# Designing a minibinder for the ribonuclease P protein component

The target is the ribonuclease P protein component from the Patescibacteria group.

Target sequence: MLPKENRLRLDKDIKTLFAKGKGVFGVICGIKYRSNHLSVSRFAVVVGIKVSKKAVVRNRLRRQIRAMLRQELEHFRPGYDLMILVRPAAVNQTRDEIQTDLLKNLKKTPVL

Starting binder sequence: QYEKEVKRLKRRAKRLAKFPFDGPEELIKKIEKKIKGKDAEEAGDIIVDLVVDYLVEKMGLSPEDAELLADYILTQ

Backbone model:
């Protein structure tokens, strides 16, 4: 579970990410990111209903991805807001497959 | 595969290059209304869902094509 300081929490900040952030395409997870003016990096995990109509599935994916981010937290550079966009393809992937895709795409951002 | 499929869909819907935040006013207004008071992850979920719904309902894309194009648009 991500520490509170590493959670992107305000709707205005997610709007700014969608509108002005830089993107990395992902078949399993896409990323939007943008510099912030903070001493930490913050993450939001987005899992729309189109990924699964079942809340239990969406919450499982959120927990899995937050755990992957937590594992890498000491390696992340500070100063970025990031949104992880989970795609429907994630439902049929193993944890390892999701992690491999996520890390590959994070390495294309300044946060790693 | 992904990039090839997105190029095909983008060619079909060329006016979507700056969608949604420089796109249809009706979609932007609906997004603003629905995300008011939501936390970041809830707002993000809503934005993605509304973009996909717009592509299906207003542009006639299949759900599968709408999901792919929305991913491209939202990660530009």
């Amino acid at each position: 579970m991500l520490p509170k300081e590493n959670r992107l929490r305000l709707d205005k900040d997610i709007k700014t990410l969608f509108a002005k952030g830089k993107g990395v395409f992902g078949v399993i997870c896409g990323i939007k990111y943008r510099s912030n003016h903070l001493s930490v990096s913050r993450f939001a995990v987005v899992v729309g209903i189109k990924v699964s109509k079942k809340a239990v599935v969406r919450n499982r994916l959120r927990r899995q991805i937050r755990a992957m981010l937590r594992q890498e937290l000491e390696h992340f550079r500070p100063g970025y807001d990031l949104m992880i966009l989970v795609r429907p393809a994630a439902v049929n992937q193993t944890r390892d497959e999701i992690q491999t895709d996520l890390l590959k795409n994070l390495k294309k951002t300044p946060v790693l | 595969q992904y990039e090839k499929e997105v190029k095909r869909l983008k060619r079909r819907a060329k006016r979507l290059a700056k969608f949604p935040f420089d796109g249809p006013e009706e979609l932007i207004k609906k997004i603003e209304k629905k995300i008011k008071g939501k936390d970041a992850e809830e707002a993000g979920d809503i934005i993605v869902d509304l973009v996909v719904d717009y592509l299906v309902e207003k542009m006639g894309l299949s759900p599968e094509d709408a999901e792919l194009l929305a991913d491209y648009i939202l990660t530009q």

Every structure here, and every gain, loss or neutral effect, is computed rather than measured.

## The third helix and the loop at position 21

Round 1. Binder Val51, in helix 3, has no lasting contact with the target. Is V51M enhancing, neutral or detrimental for predicted affinity?

Strongly enhancing, so this variant becomes the parent, the best design so far, on which later mutations are made. Met51 stays clear of the target too. Binder Leu74, however, now meets target Lys32 and Leu85, and its backbone takes over from Gln76 in hydrogen bonding to Lys32. Methionine may act indirectly, by adjusting how the binder's helices sit together.

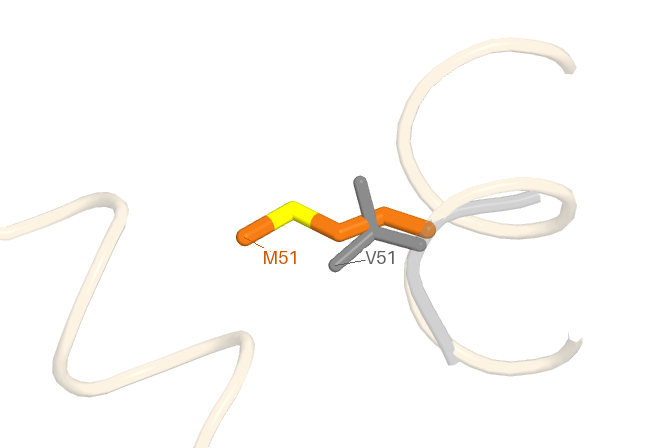
V51M is shown with the old side chain in gray and the new in orange; target residues, blue in these close-ups, are too distant to appear. Here and below, any dashes link polar atoms that lie close in one sampled model; some don't hold up in repeat predictions, and the text doesn't count them.

Round 2. Binder Phe21, in a loop, rests against target Lys15 and Phe18. Glu41, in helix 3, touches target Ala44 and Val45, hydrogen bonds to the Val45 backbone and forms a salt bridge with Arg66. Does F21Y/E41D retain, exceed or fall short of the parent's predicted binding?

It falls far short, with no reliable placement on the target. The shorter aspartate may not reach its partners, or tyrosine's hydroxyl may fit poorly; the pair cannot tell us which.

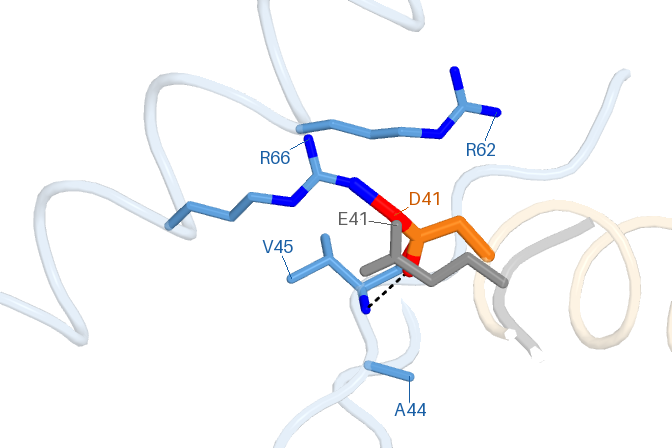
E41D is shown with target Ala44, Val45, Arg62 and Arg66.

Round 3. Does F21I alone, changing the ring that lies against target Lys15 and Phe18, improve or worsen predicted binding?

It worsens it greatly. Ile21 makes no sustained target contact. Being hydrophobic is apparently not enough: this site seems to need the reach and flat face of phenylalanine.

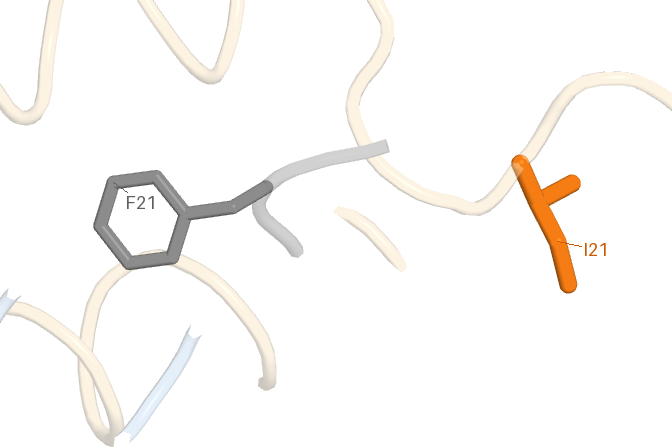
F21I is shown with the old binder laid onto the new pose and no target residue near enough to draw.

## Contacts around target Ile14 and Phe18

Round 4. Binder Lys38, in a loop, grazes target Asp11. Leu74, in helix 4, lies against target Phe18, Lys32 and Leu85, with a backbone hydrogen bond to Lys32. How would you classify the predicted effect of K38L/L74S?

Strongly detrimental, and the binding mode becomes uncertain. Small, polar serine probably leaves the hydrophobic patch uncovered, though losing a positive charge near Asp11 could contribute.

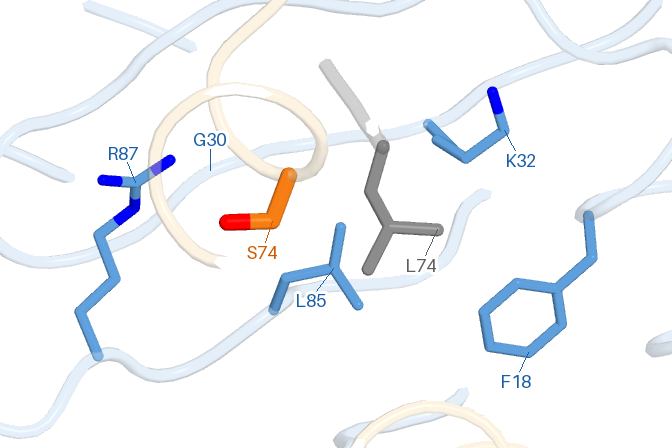
L74S, laid onto the parent's pose, is shown with target Phe18, Lys32 and Leu85.

Round 5. Binder Ala40, in helix 3, nestles among target Leu8, Arg9, Leu10 and Ile14, hydrogen bonding to Arg9 backbone to backbone. Asp53, in the same helix, forms a salt bridge with target Lys50. Does A40I/D53Y match, exceed or fall short of the parent?

Its predicted binding falls far short, and no trustworthy complex emerges. Isoleucine may crowd the close backbone approach, while tyrosine gives up the charge pairing.

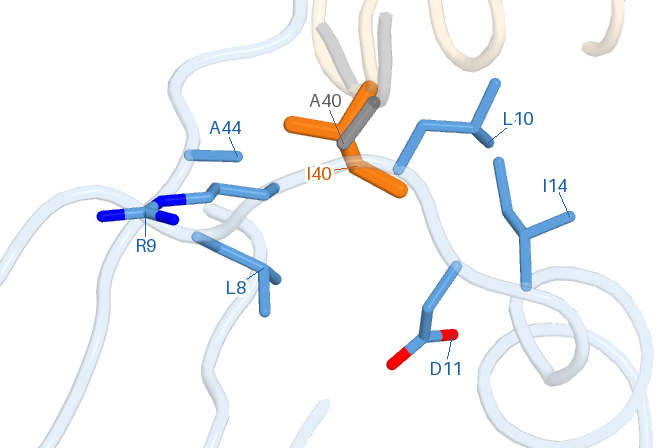
A40I is shown with target Leu8, Arg9, Leu10 and Ile14.

Round 6. Binder Ile47, in helix 3, touches target Phe18, as does Leu74, which also meets Lys32 and Leu85. Is I47Y/L74P expected to improve or worsen binding?

It is expected to worsen it greatly. Tyr47 still touches Phe18, but Pro74 only skims the target and loses the Lys32 hydrogen bond. The binder shifts, and its Phe21 leaves target Lys15 and Phe18. Proline may distort helix 4, although the bulkier tyrosine could also push the binder aside.

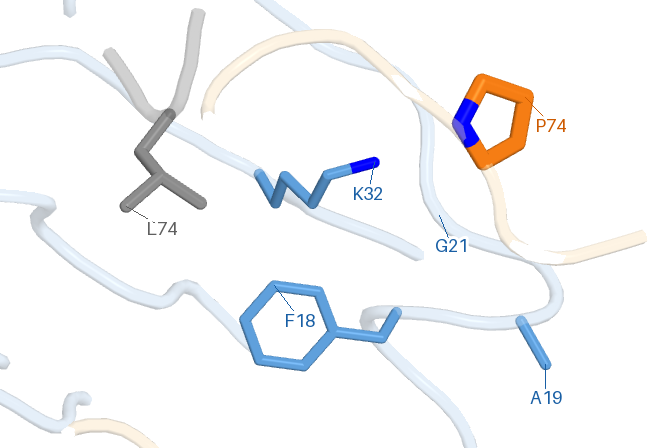
L74P is shown with target Phe18, Ala19 and Lys32, with the old binder laid onto the new pose.

Round 7. Gln76, the binder's last residue, brushes target Gly23 and Lys32. Is the computed effect of Q76Y enhancing, neutral or detrimental?

Detrimental. Tyr76 finds no stable partner. So little contact is lost that the interface does not clearly explain the decline.

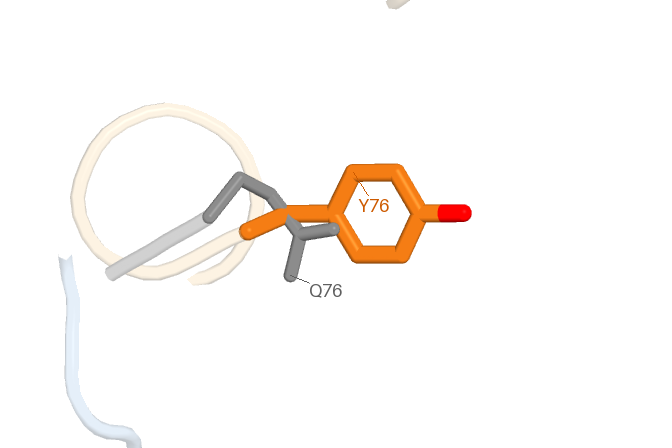
Q76Y is shown with no target residue close enough to draw.

Round 8. Binder Ala43, in helix 3, lightly touches target Asp11 and Ile14. Does A43G keep, surpass or fall below the parent's modelled binding?

It falls below. Gly43 loses those contacts, and binder Ala40 parts from target Leu10, although Gly37 gains a backbone hydrogen bond to target Asp11. Glycine's flexibility may loosen this end of the helix.

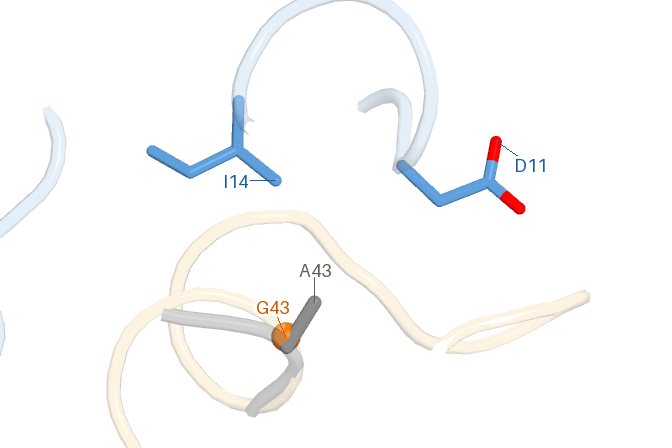
A43G is shown with target Asp11 and Ile14.

## The fourth helix and the target's strands

Round 9. In helix 4, binder Asp71 forms a salt bridge with target Arg87, and Leu74 contacts target Phe18, Lys32 and Leu85. Does D71E/L74I improve or worsen predicted binding?

It improves it, and both mutations enter the parent. Glu71 lacks the salt bridge but lies against target Phe25, Leu85 and Arg87. Ile74 keeps Phe18, Leu85 and the Lys32 hydrogen bond, and binder Leu68 now reaches target Phe25. Broader nonpolar contact may explain the gain, but neither mutation can be credited separately.

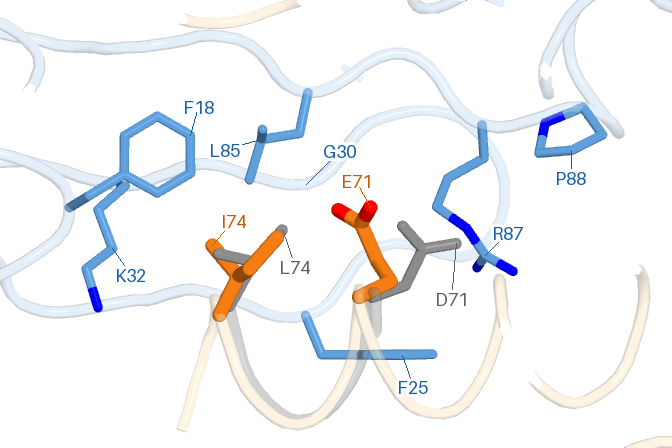
D71E/L74I is shown with target Phe18, Phe25, Lys32, Leu85 and Arg87.

Round 10. Binder Phe19, in a loop, makes no regular target contact, while Glu71 touches target Phe25, Leu85 and Arg87. Where would you place F19L/E71S: enhancing, neutral or detrimental?

Enhancing, by prediction, and both are carried forward. Leu19 also stays off the target. Ser71 hydrogen bonds to Arg87, while binder Val48 gains contact with target Leu85 and Glu67 with target Lys50. A small polar side chain may let the helices settle closer, though Leu19 could be helping from within the binder.

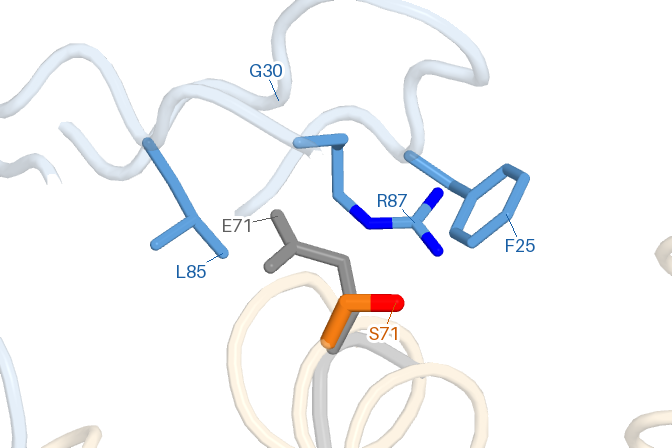
E71S is shown with target Phe25, Gly30, Leu85 and Arg87.

## The target's N-terminal segment

Round 11. Binder Glu32, in helix 2, forms a salt bridge with target Lys15. Ala40 sits among target Leu8, Arg9, Leu10 and Ile14. Does E32R/A40L retain, exceed or fall short of the parent's computed affinity?

It falls far short. The binder moves: Arg32 hydrogen bonds to the target Leu8 backbone, and Leu40 touches target Ile14 and Ala44 but loses the Arg9 hydrogen bond. Binder Phe21 also leaves target Phe18 and Ala19. Charge reversal beside Lys15 and extra bulk at position 40 are both plausible causes.

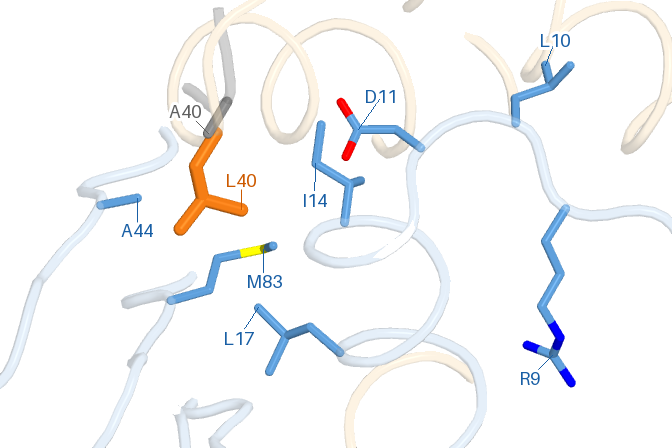
A40L is shown with target Arg9, Leu10, Ile14 and Ala44.

Round 12. Binder Asp39, in a loop, just reaches target Arg9, whose backbone hydrogen bonds to binder Ala40. Does D39E/A40M strengthen or weaken predicted binding?

It weakens it greatly, leaving the binder's position unresolved. Isoleucine, leucine and methionine at position 40 have all accompanied large losses. That suggests limited room, although each came with another mutation.

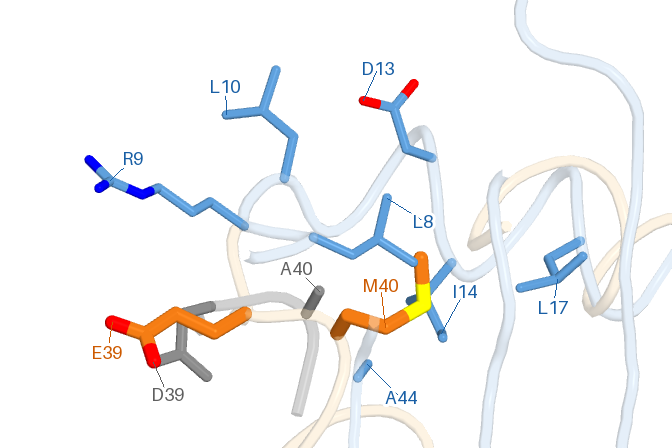
D39E/A40M, laid onto the parent's pose, is shown with target Leu8, Arg9, Leu10 and Ile14.

Round 13. Binder Lys36, in a loop, grazes target Asp11, and Ala43 rests against that same residue. How would you class the modelled effect of K36Q/A43R?

Detrimental. Gln36 has no persistent contact, and Arg43 only brushes target Ile14 instead of pairing with Asp11. Despite new contacts elsewhere, binder Phe21 loses target Phe18 and Ala19. Arginine may be too large here, though the mutation at position 36 could share responsibility.

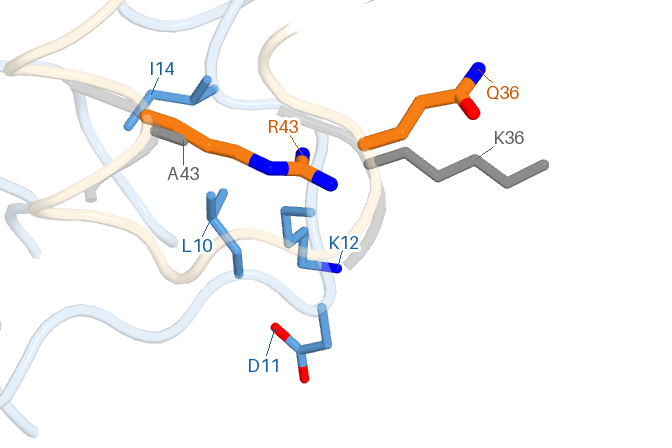
K36Q/A43R is shown with target Leu10, Asp11, Lys12 and Ile14.

## Around target Lys50, Arg62 and Arg87

Round 14. Binder Asp45, in helix 3, hydrogen bonds to the target Val47 backbone and forms a salt bridge with Arg62. Does D45E retain, exceed or fall short of the parent's predicted binding?

It roughly retains it, and the parent keeps aspartate. Glu45 preserves both interactions and adds contact with target Val46, Val47 and Gly48. The site seems to accept a carboxylate at either length.

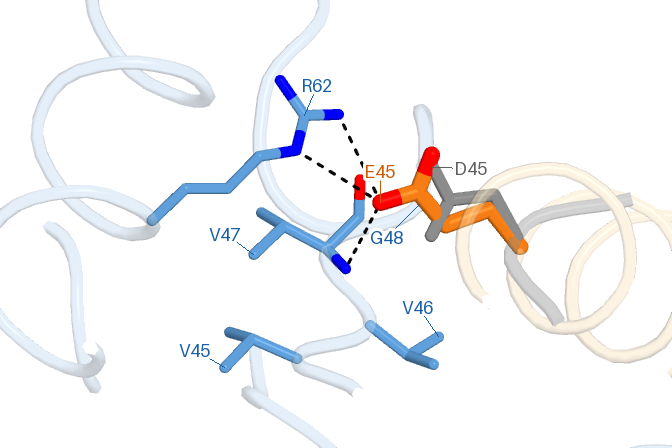
D45E is shown with target Val46, Val47, Gly48 and Arg62.

Round 15. Binder Glu67, in helix 4, touches target Lys50 and Pro88 and forms a salt bridge with Arg87. Should E67Y improve or worsen binding?

It is predicted to worsen it. Tyr67 touches target Lys50, Val51, Arg87 and Pro88 and hydrogen bonds to the Val86 backbone, but the salt bridge is gone, and binder Thr75 leaves target Gly30. On this positively charged patch, wider contact apparently cannot replace a negative charge.

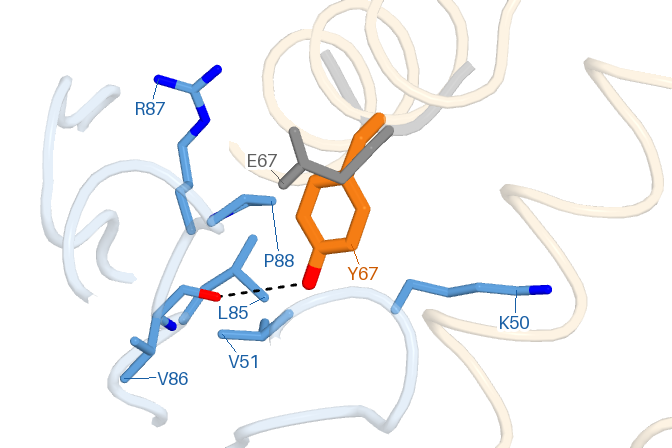
E67Y is shown with target Lys50, Val51, Val86, Arg87 and Pro88.

Round 16. Binder Phe21 lies against target Lys15, Phe18 and Ala19, while Glu67 meets target Lys50, Arg87 and Pro88. Is F21H/E67L enhancing, neutral or detrimental for predicted affinity?

Detrimental. The smaller, more polar His21 makes no lasting contact. Leu67 keeps Lys50 and Pro88 but cannot form the Arg87 salt bridge. Either loss could account for the result, as both echo the earlier single mutations.

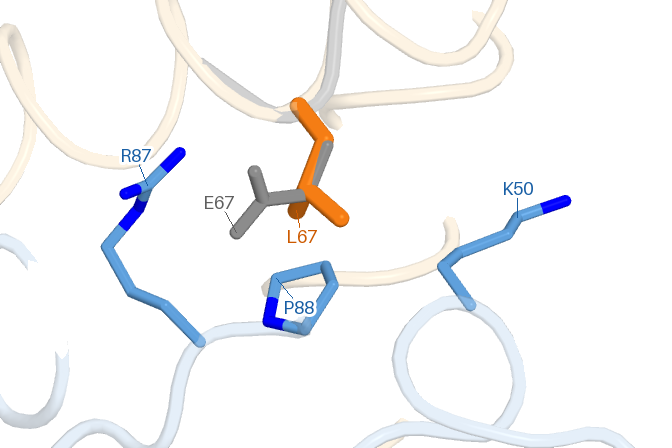
E67L is shown with target Lys50, Arg87 and Pro88.

## What the target wants from a binder

The best design comes from round 10 and differs from the start by F19L/V51M/D71S/L74I. It is predicted to bind far better than the starting binder, with a confidently modelled interface.

Final binder sequence: QYEKEVKRLKRRAKRLAKLPFDGPEELIKKIEKKIKGKDAEEAGDIIVDLMVDYLVEKMGLSPEDAELLASYIITQ

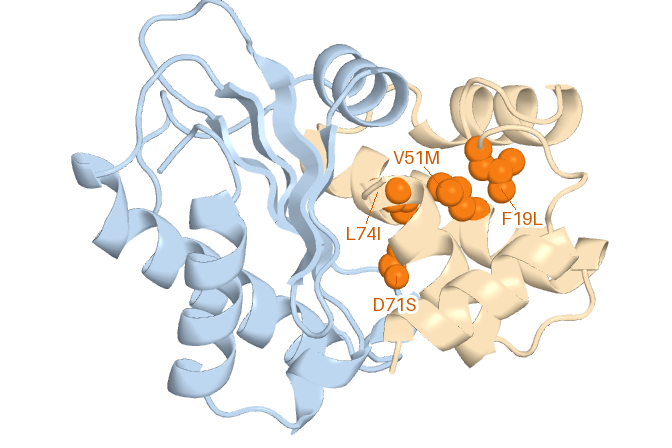
The final complex shows the target in pale blue, the binder in pale orange and the side chains changed from the start as orange spheres.

The predictions favor hydrophobic cover for target Phe18 and Leu85, supplied by binder Phe21, Ile47, Val48 and Ile74. Position 21 does best as phenylalanine, and position 74 accepts leucine or isoleucine. Methionine at 51 helps without steadily touching the target. Beside the target's N-terminal segment, alanine suits binder positions 40 and 43, with Ala40 close enough for a backbone hydrogen bond to Arg9.

They also favor acidic side chains facing the target's positive charges: binder Glu32 with Lys15, Glu41 with Arg66, aspartate or glutamate at 45 with Arg62, and Glu67 with Arg87. Position 71 needs no charge, since serine can hydrogen bond to Arg87.

Mutations tested alone argue against isoleucine at 21, glycine at 43 and tyrosine at 67 or 76. Paired mutations, less conclusively, argue against bulk at 40 or 43, serine or proline at 74, and charge reversal at 32.